# Shaping a nanobody against a sigma-70 region 2 protein

The target is an RNA polymerase sigma-70 region 2 domain-containing protein from Bacillota, possibly just one domain of it: MPKTFPPSNYGISAQPALEKYFIQTGFYDLLPLALQLAEEQGFNQDEIIEAICKVNDKFDQYPPTKNRTAWFKTVFQEKLKEARGDILAFQAARKFRQCN

The starting binder is a nanobody: QVQLQESGGGLVQAGGSLRLSCTTSGFTDRVAVLSWFRQAPGEEREFVGAIRWLLGRTDYADSVEGRFTISRDNAKNTFYLQMNSLKTEDTAVYYCARSRGSFFRKYIPSGYDVWGQGTQVTVSS

In silico complex, binder last:
């Protein structure tokens, strides 16, 4: 970990809103991993927030029994794709209503 | 078990205001999406508005935007629907509902797993 004299965040580090969502869902320790996974496929902040909320729902129903980090990697990547689909569908529906 | 209870419904004249409350009981996930729906006789339930509890992101149906406002009180585990400039077409039974995590599917009733019992709002001319 390099020393930093002034406080600094990564250039792609979490916004304050993202940090709150990861803290509230109990996955703050995995925020750096989540950002890496999301960046690799170009997911935006809305998709990340929606995904971690979906992960929280899945965790409440089907929590991991062993490797929590591996569970998170798999589930979070699945939920990122779901979140993108939900956001695209929402945007399409909104455009349709505005035209009619 | 999470339960929702609406209150504050009643009779009000057109142009008037009314505030509905939805009180949660039991444990509530702070990343939940909480919403108001309404149903007039013979109609399907209609989305009115939603709030994601954490950080208070809101969205509203076009028919009520600018007139209705959703707010929350974390200390009381309650969220509100402030209804201003009421019209006779706002007459309906109003329901609060909870979804466990999809803000972008908030307008779909089947996405909600907990519903209140409903409170009647009647707007007279």
């Amino acid at each position: 970990m390099p020393k930093t004299f002034p406080p600094s965040n990564y250039g792609i580090s979490a916004q304050p809103a993202l940090e709150k969502y990861f803290i509230q869902t109990g996955f703050y320790d995995l925020l750096p991993l989540a950002l890496q996974l999301a960046e690799e496929q170009g997911f935006n902040q809305d998709e990340i927030i929606e995904a971690i909320c979906k992960v929280n729902d899945k965790f409440d129903q089907y929590p991991p029994t062993k490797n929590r980090t591996a569970w998170f990697k798999t589930v979070f990547q699945e939920k990122l794709k779901e979140a993108r689909g939900d956001i695209l569908a929402f945007q399409a529906a909104r455009k349709f209503r505005q035209c009619n | 078990q999470v339960q929702l209870q609406e209150s504050g419904g009643g009779l009000v004249q057109a142009g008037g205001s009314l505030r509905l409350s939805c009180t949660t009981s039991g444990f509530t996930d702070r990343v939940a999406v909480l919403s108001w729906f309404r149903q007039a006789p013979g109609e399907e339930r209609e989305f009115v508005g939603a709030i994601r509890w954490l950080l208070g992101r809101t969205d509203y149906a076009d028919s009520v935007e600018g007139r209705f406002t959703i707010s929350r009180d974390n200390a009381k585990n309650t969220f509100y629907l402030q209804m201003n400039s009421l019209k006779t077409e706002d007459t309906a039974v109003y329901y609060c509902a909870r979804s466990r995590g999809s803000f972008f599917r908030k307008y779909i009733p089947s996405g909600y797993d907990v519903w209140g019992q409903g409170t009647q709002v009647t707007v007279s001319s």

The site lies on target helices and includes a patch around Tyr21 and Gln24, an acidic stretch from Asp46 to Asp60, and a surface around Phe90. The nanobody meets it mainly through its loops CDR1, CDR2 and CDR3. Numbering is sequential along each chain and follows no antibody scheme. All structures and outcomes here are computed rather than measured, so an experiment might disagree.

Each design is compared with the baseline, the best sequence up to that point.

## Design 1

Problem: What does p.Asp29Asn/p.Arg30Ser/p.Gly111Ala, in CDR1 and CDR3, do to the starting nanobody?

Solution: The modelled interface improves, and this becomes the baseline. Binder Asp29 hydrogen-bonds to target Asn56 but lies near the negative Asp60; neutral Asn29 only grazes both. Binder Ser30 hydrogen-bonds to target Gln24, where arginine simply packs, and position 111 makes no lasting contact either way. Relief of charge repulsion is a plausible reason, although no single replacement can take the credit.

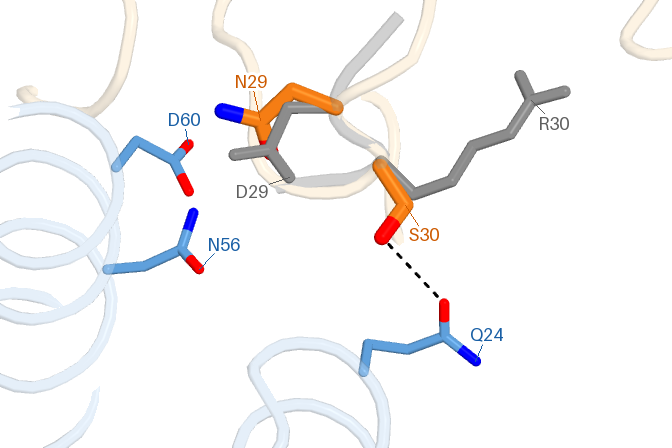
The replacements p.Asp29Asn/p.Arg30Ser, with old side chains gray, new ones orange, and target Gln24, Asn56 and Asp60 blue. The close-ups each come from a single predicted structure, whose polar contacts are dashed; the text follows the consensus of the predictions, so the two can differ.

## Design 2

Problem: How does CDR2 respond to p.Arg52Trp/p.Leu54Met/p.Leu55Tyr?

Solution: The design is a far poorer predicted binder, and the baseline stands. In the baseline, binder Arg52 forms a salt bridge with target Glu50, while the leucines cover target Ala17, Lys20, Tyr21 and Gln24. The variant cannot be placed reliably, so its contacts are unknown. Lost charge and added bulk could both contribute.

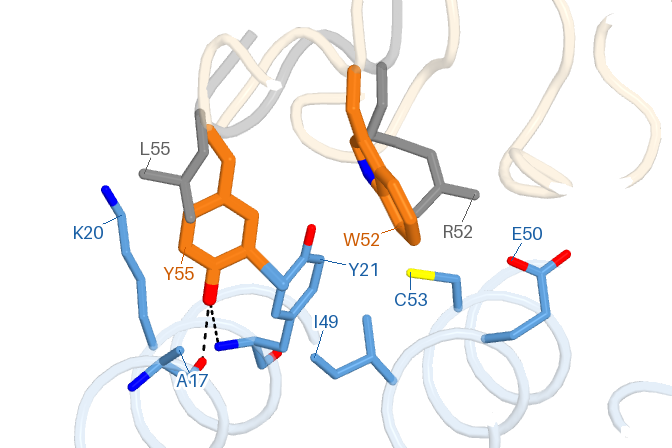
The replacements p.Arg52Trp/p.Leu55Tyr, with target Ala17, Lys20, Tyr21 and Glu50.

## Design 3

Problem: What happens when p.Leu55Asp puts an acid in CDR2?

Solution: The nanobody is more likely to bind, by the model, and Asp55 is carried forward. Leucine rests on target Ala17 and Lys20, whereas aspartate lies against Tyr21. Binder Arg52 trades its salt bridge with target Glu50 for a hydrogen bond to Tyr21, and binder Phe104 gains a backbone hydrogen bond to Glu50, though binder Val31 and Leu54 lose some contact. An acid may suit the neighbourhood of target Lys20, but no salt bridge appears there.

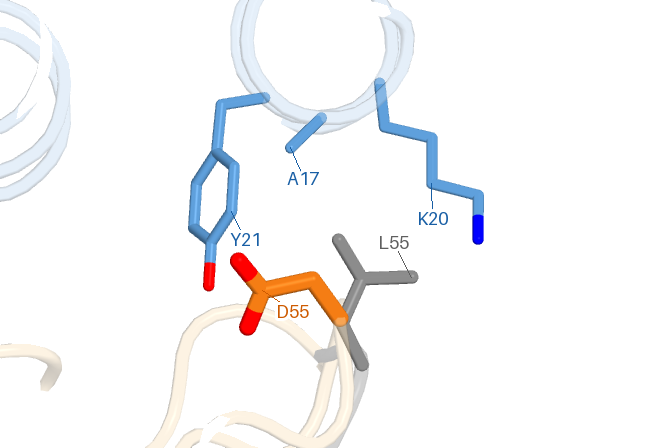
The replacement p.Leu55Asp beside target Ala17, Lys20 and Tyr21.

## Design 4

Problem: In CDR3, p.Phe103Leu exchanges a ring for a branched chain. What follows?

Solution: It underperforms in silico and is dropped. Both residues make a backbone hydrogen bond to target Glu50, and leucine adds packing against target Tyr21 and Cys53. However, the nanobody shifts: its Val31 and Arg52 stop packing on Tyr21, and its Ser30 loses the bond to target Gln24. The local gain seems to cost more elsewhere.

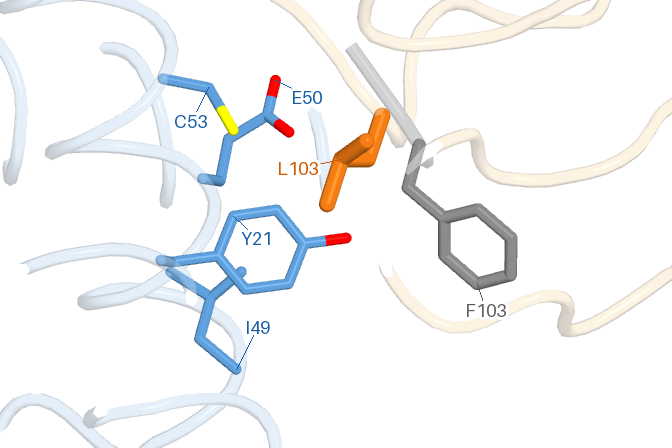
The replacement p.Phe103Leu among target Tyr21, Ile49, Glu50 and Cys53.

## Design 5

Problem: Does swapping isomers in CDR3, with p.Ile108Leu, make a difference?

Solution: It gives a better predicted binder, and Leu108 joins the baseline. Neither side chain touches the target consistently, so the contacts do not explain the gain.

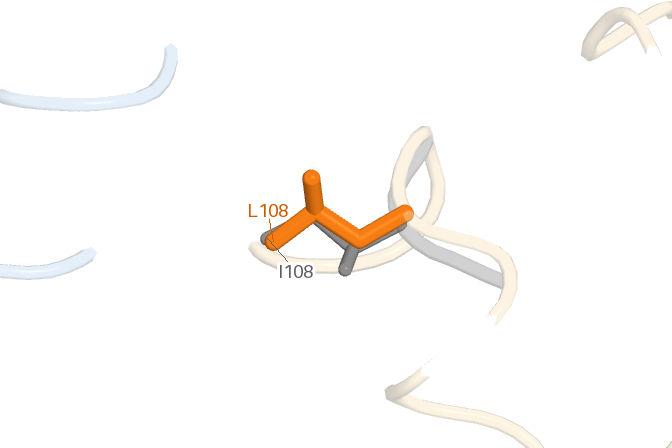
The replacement p.Ile108Leu, with no target residue near enough to draw.

## Design 6

Problem: What comes of combining CDR1 and CDR3 changes in p.Ser30Arg/p.Phe103Leu/p.Lys106Trp?

Solution: The modelled interface deteriorates sharply, so none is kept. Binder Arg30 finds no stable partner, and Trp106 leans on target Phe90 as lysine does. Binder Leu103 again reaches target Tyr21 and Cys53 as the nanobody moves. Binder Arg52 loses its packing on target Tyr21, Arg57 its salt bridge to target Asp46, and framework Tyr60 its backbone hydrogen bond to target Arg94. These scattered losses may account for the decline.

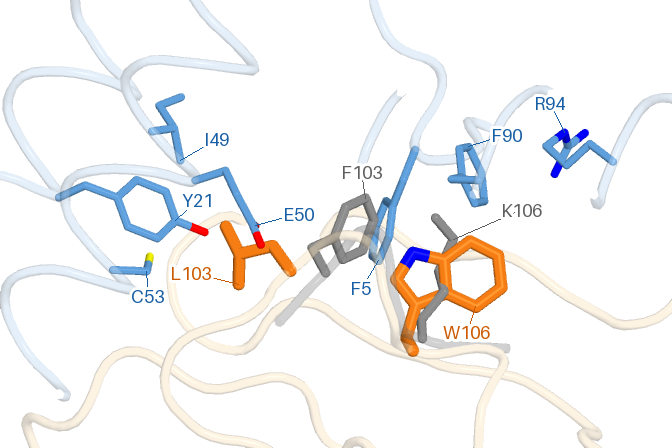
The replacements p.Phe103Leu/p.Lys106Trp, with target Tyr21, Glu50, Cys53 and Phe90.

## Design 7

Problem: How does a longer side chain in CDR1, p.Val31Leu, fare?

Solution: It performs about equally in silico, and valine stays. Binder Val31 touches target Tyr21 and Cys53; leucine keeps Tyr21 and exchanges Cys53 for Gln24, Thr25 and Asn56. These new neighbours are polar, which may be why broader contact brings a hydrocarbon side chain no advantage.

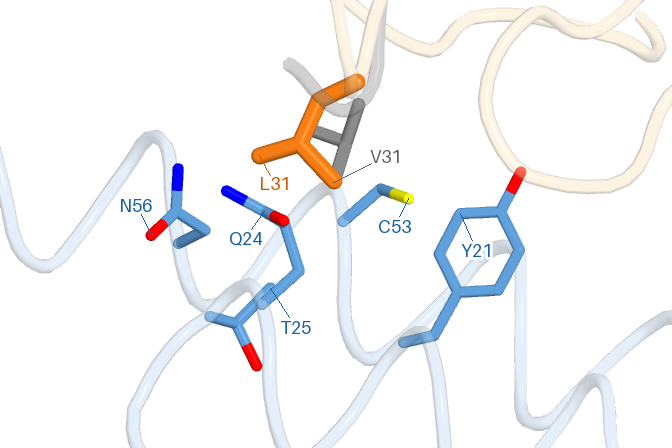
The replacement p.Val31Leu amid target Tyr21, Gln24, Thr25, Cys53 and Asn56.

## Design 8

Problem: What if every loop changes at once, through p.Ser30Arg/p.Leu54Trp/p.Phe103Asn?

Solution: By the model, this design is far less likely to bind, and it is set aside. No dependable arrangement of the complex emerges. Tryptophan might crowd target Lys20, Tyr21 and Gln24, where binder Leu54 fits, and asparagine removes the ring at binder position 103, but the effects cannot be separated.

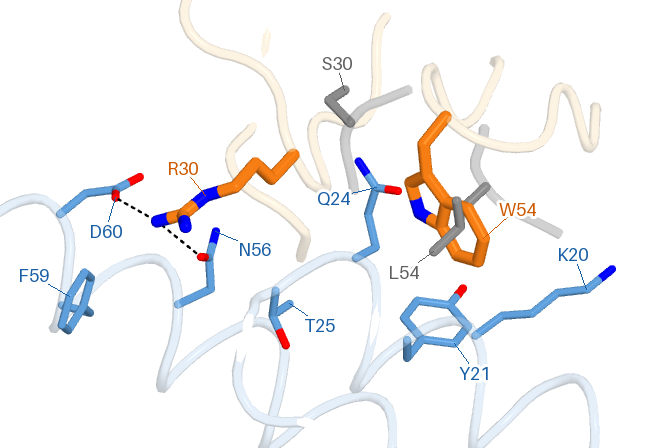
The replacements p.Ser30Arg/p.Leu54Trp, with target Lys20, Tyr21, Gln24 and Asn56.

## Design 9

Problem: Where does p.Asn29Asp/p.Asp55Leu/p.Tyr107Gly lead, restoring two starting residues and removing a CDR3 side chain?

Solution: It leads to a much poorer predicted binder, and the baseline holds. Binder Asp29 again faces the like charge of target Asp60. Binder Leu55 returns to target Ala17 and Lys20, while binder Arg52 loses its hydrogen bond to target Tyr21. Glycine offers nothing in place of tyrosine's packing on target Phe90 and Ala93. Each change could carry part of the cost.

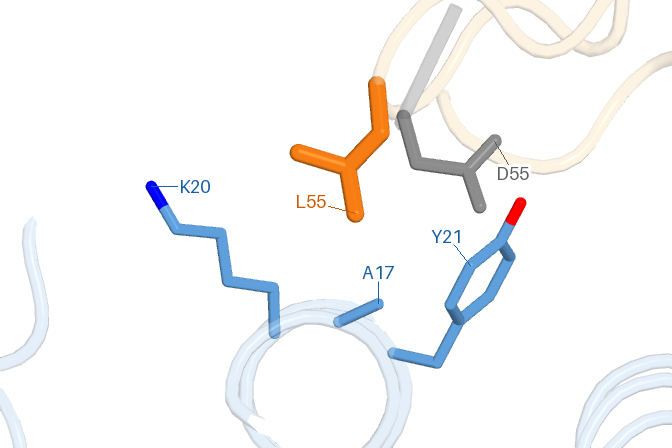
The replacement p.Asp55Leu near target Ala17, Lys20 and Tyr21.

## Design 10

Problem: What is the effect of p.Phe104Thr alone, in CDR3?

Solution: The design underperforms by a wide margin in silico, so phenylalanine remains. Binder Phe104 spans target Asp46, Glu50, Asp86, Ile87 and Phe90. Threonine keeps the backbone hydrogen bond to Glu50 and some packing, but falls short of Asp46 and Phe90. The large ring appears necessary to fill this space between helices.

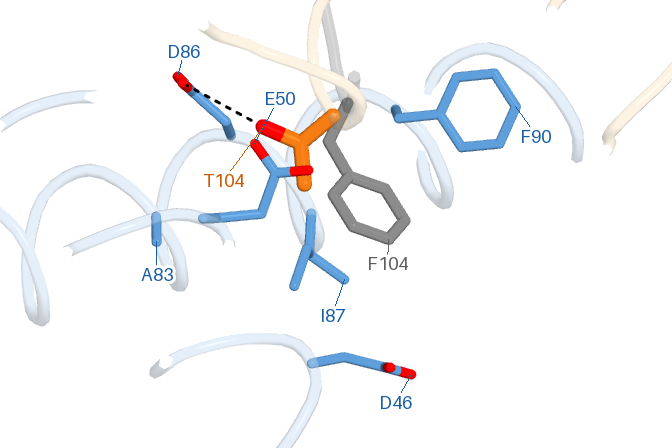
The replacement p.Phe104Thr among target Asp46, Glu50, Asp86, Ile87 and Phe90.

## Design 11

Problem: How does p.Leu54Ile/p.Lys106Met/p.Tyr107Asn, across CDR2 and CDR3, compare?

Solution: The modelled interface deteriorates greatly, and the set is discarded. Binder Ile54 and Met106 keep their predecessors' partners, but Asn107 lets go of target Phe90 and Ala93. Binder Tyr60 also loses its bond to target Arg94, and Phe104 its packing on target Asp46. Gains elsewhere, including a salt bridge from binder Asp62 to target Arg97, apparently do not compensate.

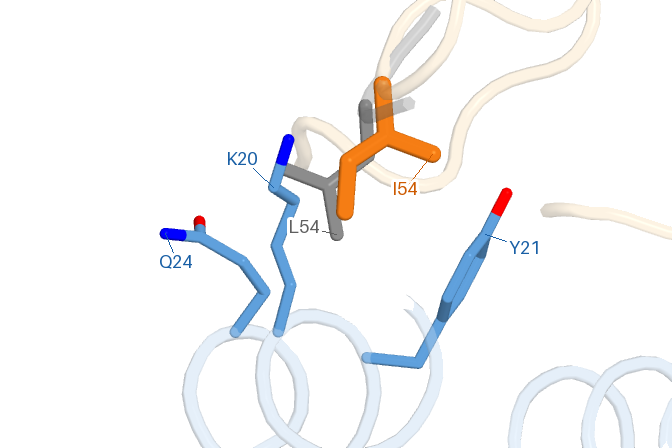
The replacement p.Leu54Ile beside target Lys20, Tyr21 and Gln24.

## Design 12

Problem: What does a negative charge in CDR1, from p.Ser30Asp, change?

Solution: The model finds binding about as likely as before, and serine stays. In the current baseline, binder Ser30 only brushes target Gln24, while aspartate settles against it. That closer contact seems to count for little.

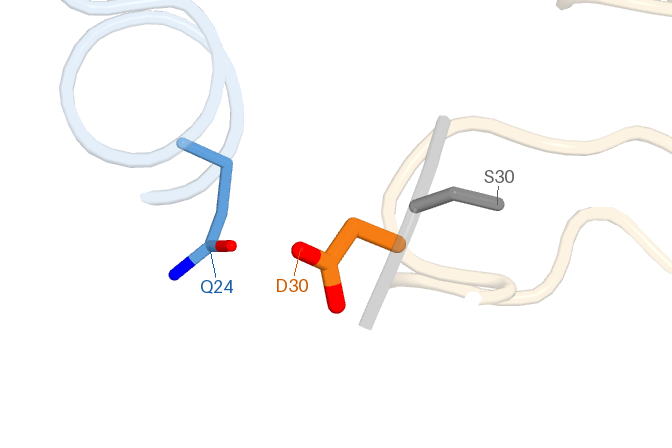
The replacement p.Ser30Asp next to target Gln24.

## Design 13

Problem: What should we expect from p.Ser30Arg/p.Phe103Leu/p.Lys106Arg in CDR1 and CDR3?

Solution: A far poorer predicted binder results, leaving the baseline unchanged. Binder Arg30 merely skims target Gln24, and Leu103 keeps the backbone bond to target Glu50. Binder Arg106 still rests on target Phe90, but brings its positive charge near target Arg94, which loses its bond to binder Tyr60. Repulsion may contribute. As in the earlier Leu103 designs, binder Arg52 also stops packing on target Tyr21.

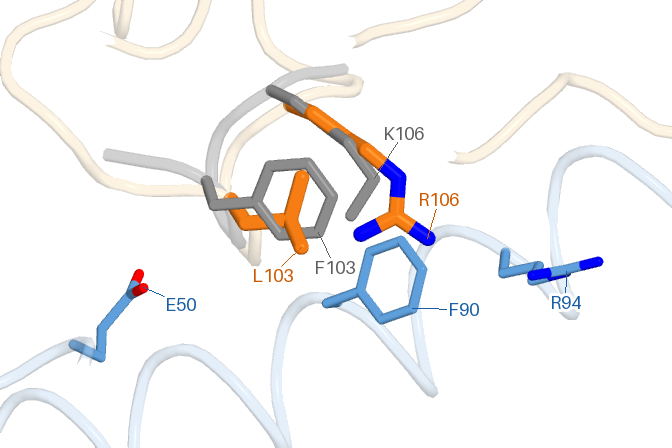
The replacements p.Phe103Leu/p.Lys106Arg, with target Glu50, Phe90 and Arg94.

## Design 14

Problem: How do smaller side chains in CDR2 and CDR3 perform, in p.Asp59Ser/p.Phe104Leu/p.Tyr107Phe?

Solution: They underperform heavily in silico and are not adopted. Target Arg94 loses both its salt bridge with binder Asp59 and its bond to binder Tyr60. Binder Leu104, like threonine, misses target Asp46 and Phe90, suggesting that hydrophobicity cannot substitute for reach. Binder Phe107 holds target Phe90 but gives up Ala93. Any of these losses may matter.

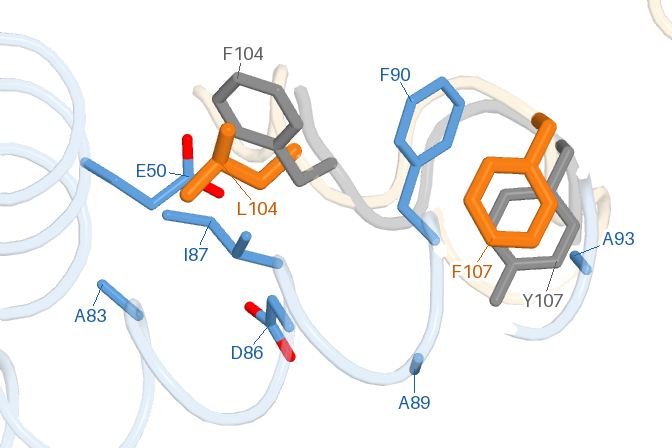
The replacements p.Phe104Leu/p.Tyr107Phe, with target Glu50, Asp86, Ile87, Phe90 and Ala93.

## Design 15

Problem: What happens when p.Phe103Tyr adds a hydroxyl in CDR3?

Solution: The modelled interface is about as good, and phenylalanine is retained. Tyrosine preserves the backbone hydrogen bond to target Glu50. Since leucine also keeps that bond yet fares worse, an aromatic ring here may help seat the loop.

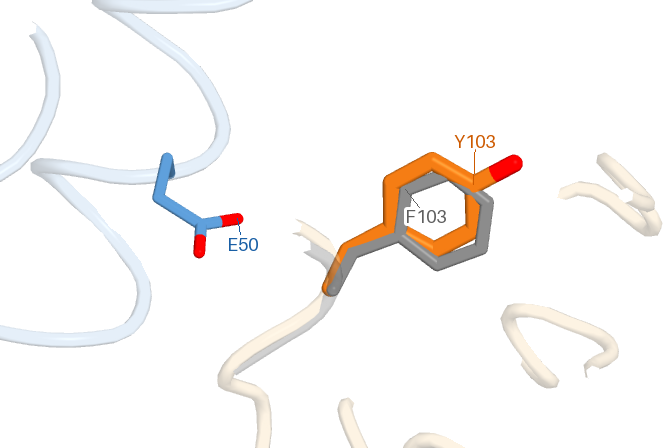
The replacement p.Phe103Tyr beside target Glu50.

## Design 16

Problem: What does the CDR2 replacement p.Leu54Ile do on its own?

Solution: It makes the nanobody much less likely to bind, by the model, so leucine stays. Both isomers lie against target Lys20, Tyr21 and Gln24. Farther away, binder Tyr60 loses its bond to target Arg94, and binder Tyr107 its contact with target Ala93. Branching nearer the backbone may subtly alter the fit, though the local contacts do not show how. This replacement could by itself explain much of design 11.

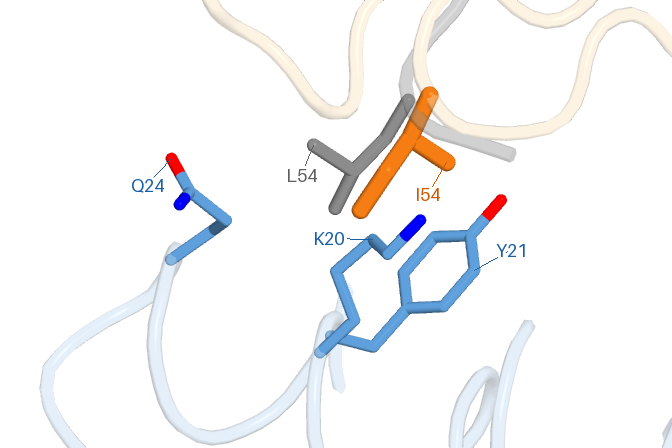
The replacement p.Leu54Ile, with target Lys20, Tyr21 and Gln24.

## What this target wants

The best design overall is design 5, a far better predicted binder than the start, with a confidently modelled interface. It carries p.Asp29Asn/p.Arg30Ser/p.Leu55Asp/p.Ile108Leu/p.Gly111Ala.

Its sequence is: QVQLQESGGGLVQAGGSLRLSCTTSGFTNSVAVLSWFRQAPGEEREFVGAIRWLDGRTDYADSVEGRFTISRDNAKNTFYLQMNSLKTEDTAVYYCARSRGSFFRKYLPSAYDVWGQGTQVTVSS

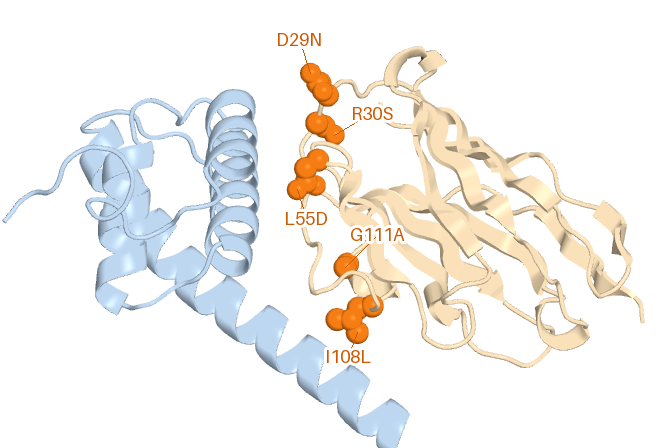
The whole final complex, with the target pale blue, the binder pale orange, and side chains that differ from the start as orange spheres.

In the binder's CDR3, the predictions favor aromatic residues: Phe104 reaching from target Asp46 to Phe90, and phenylalanine or tyrosine at 103, with both backbones bonded to target Glu50. Binder Lys106 and Tyr107 cover target Phe90, although they are only ever replaced alongside other residues. Binder Leu108 is preferred to isoleucine for reasons the contacts leave open.

Around target Tyr21, the predictions favor binder Leu54 and Asp55, accompanied by Arg52 and either valine or leucine at 31. Serine and aspartate serve about equally at binder position 30. The best design also pairs opposite charges: binder Arg57 with target Asp46, binder Asp59 with target Arg94, and binder Arg100 with target Asp57 and Asp60.

The clearest things to avoid in the binder, by these predictions, are isoleucine at 54, leucine at 103 and a smaller side chain at 104. Combined replacements also argue, less firmly, against bulkier CDR2 residues, removing the ring at 107, and placing like charges beside target Asp60 or Arg94.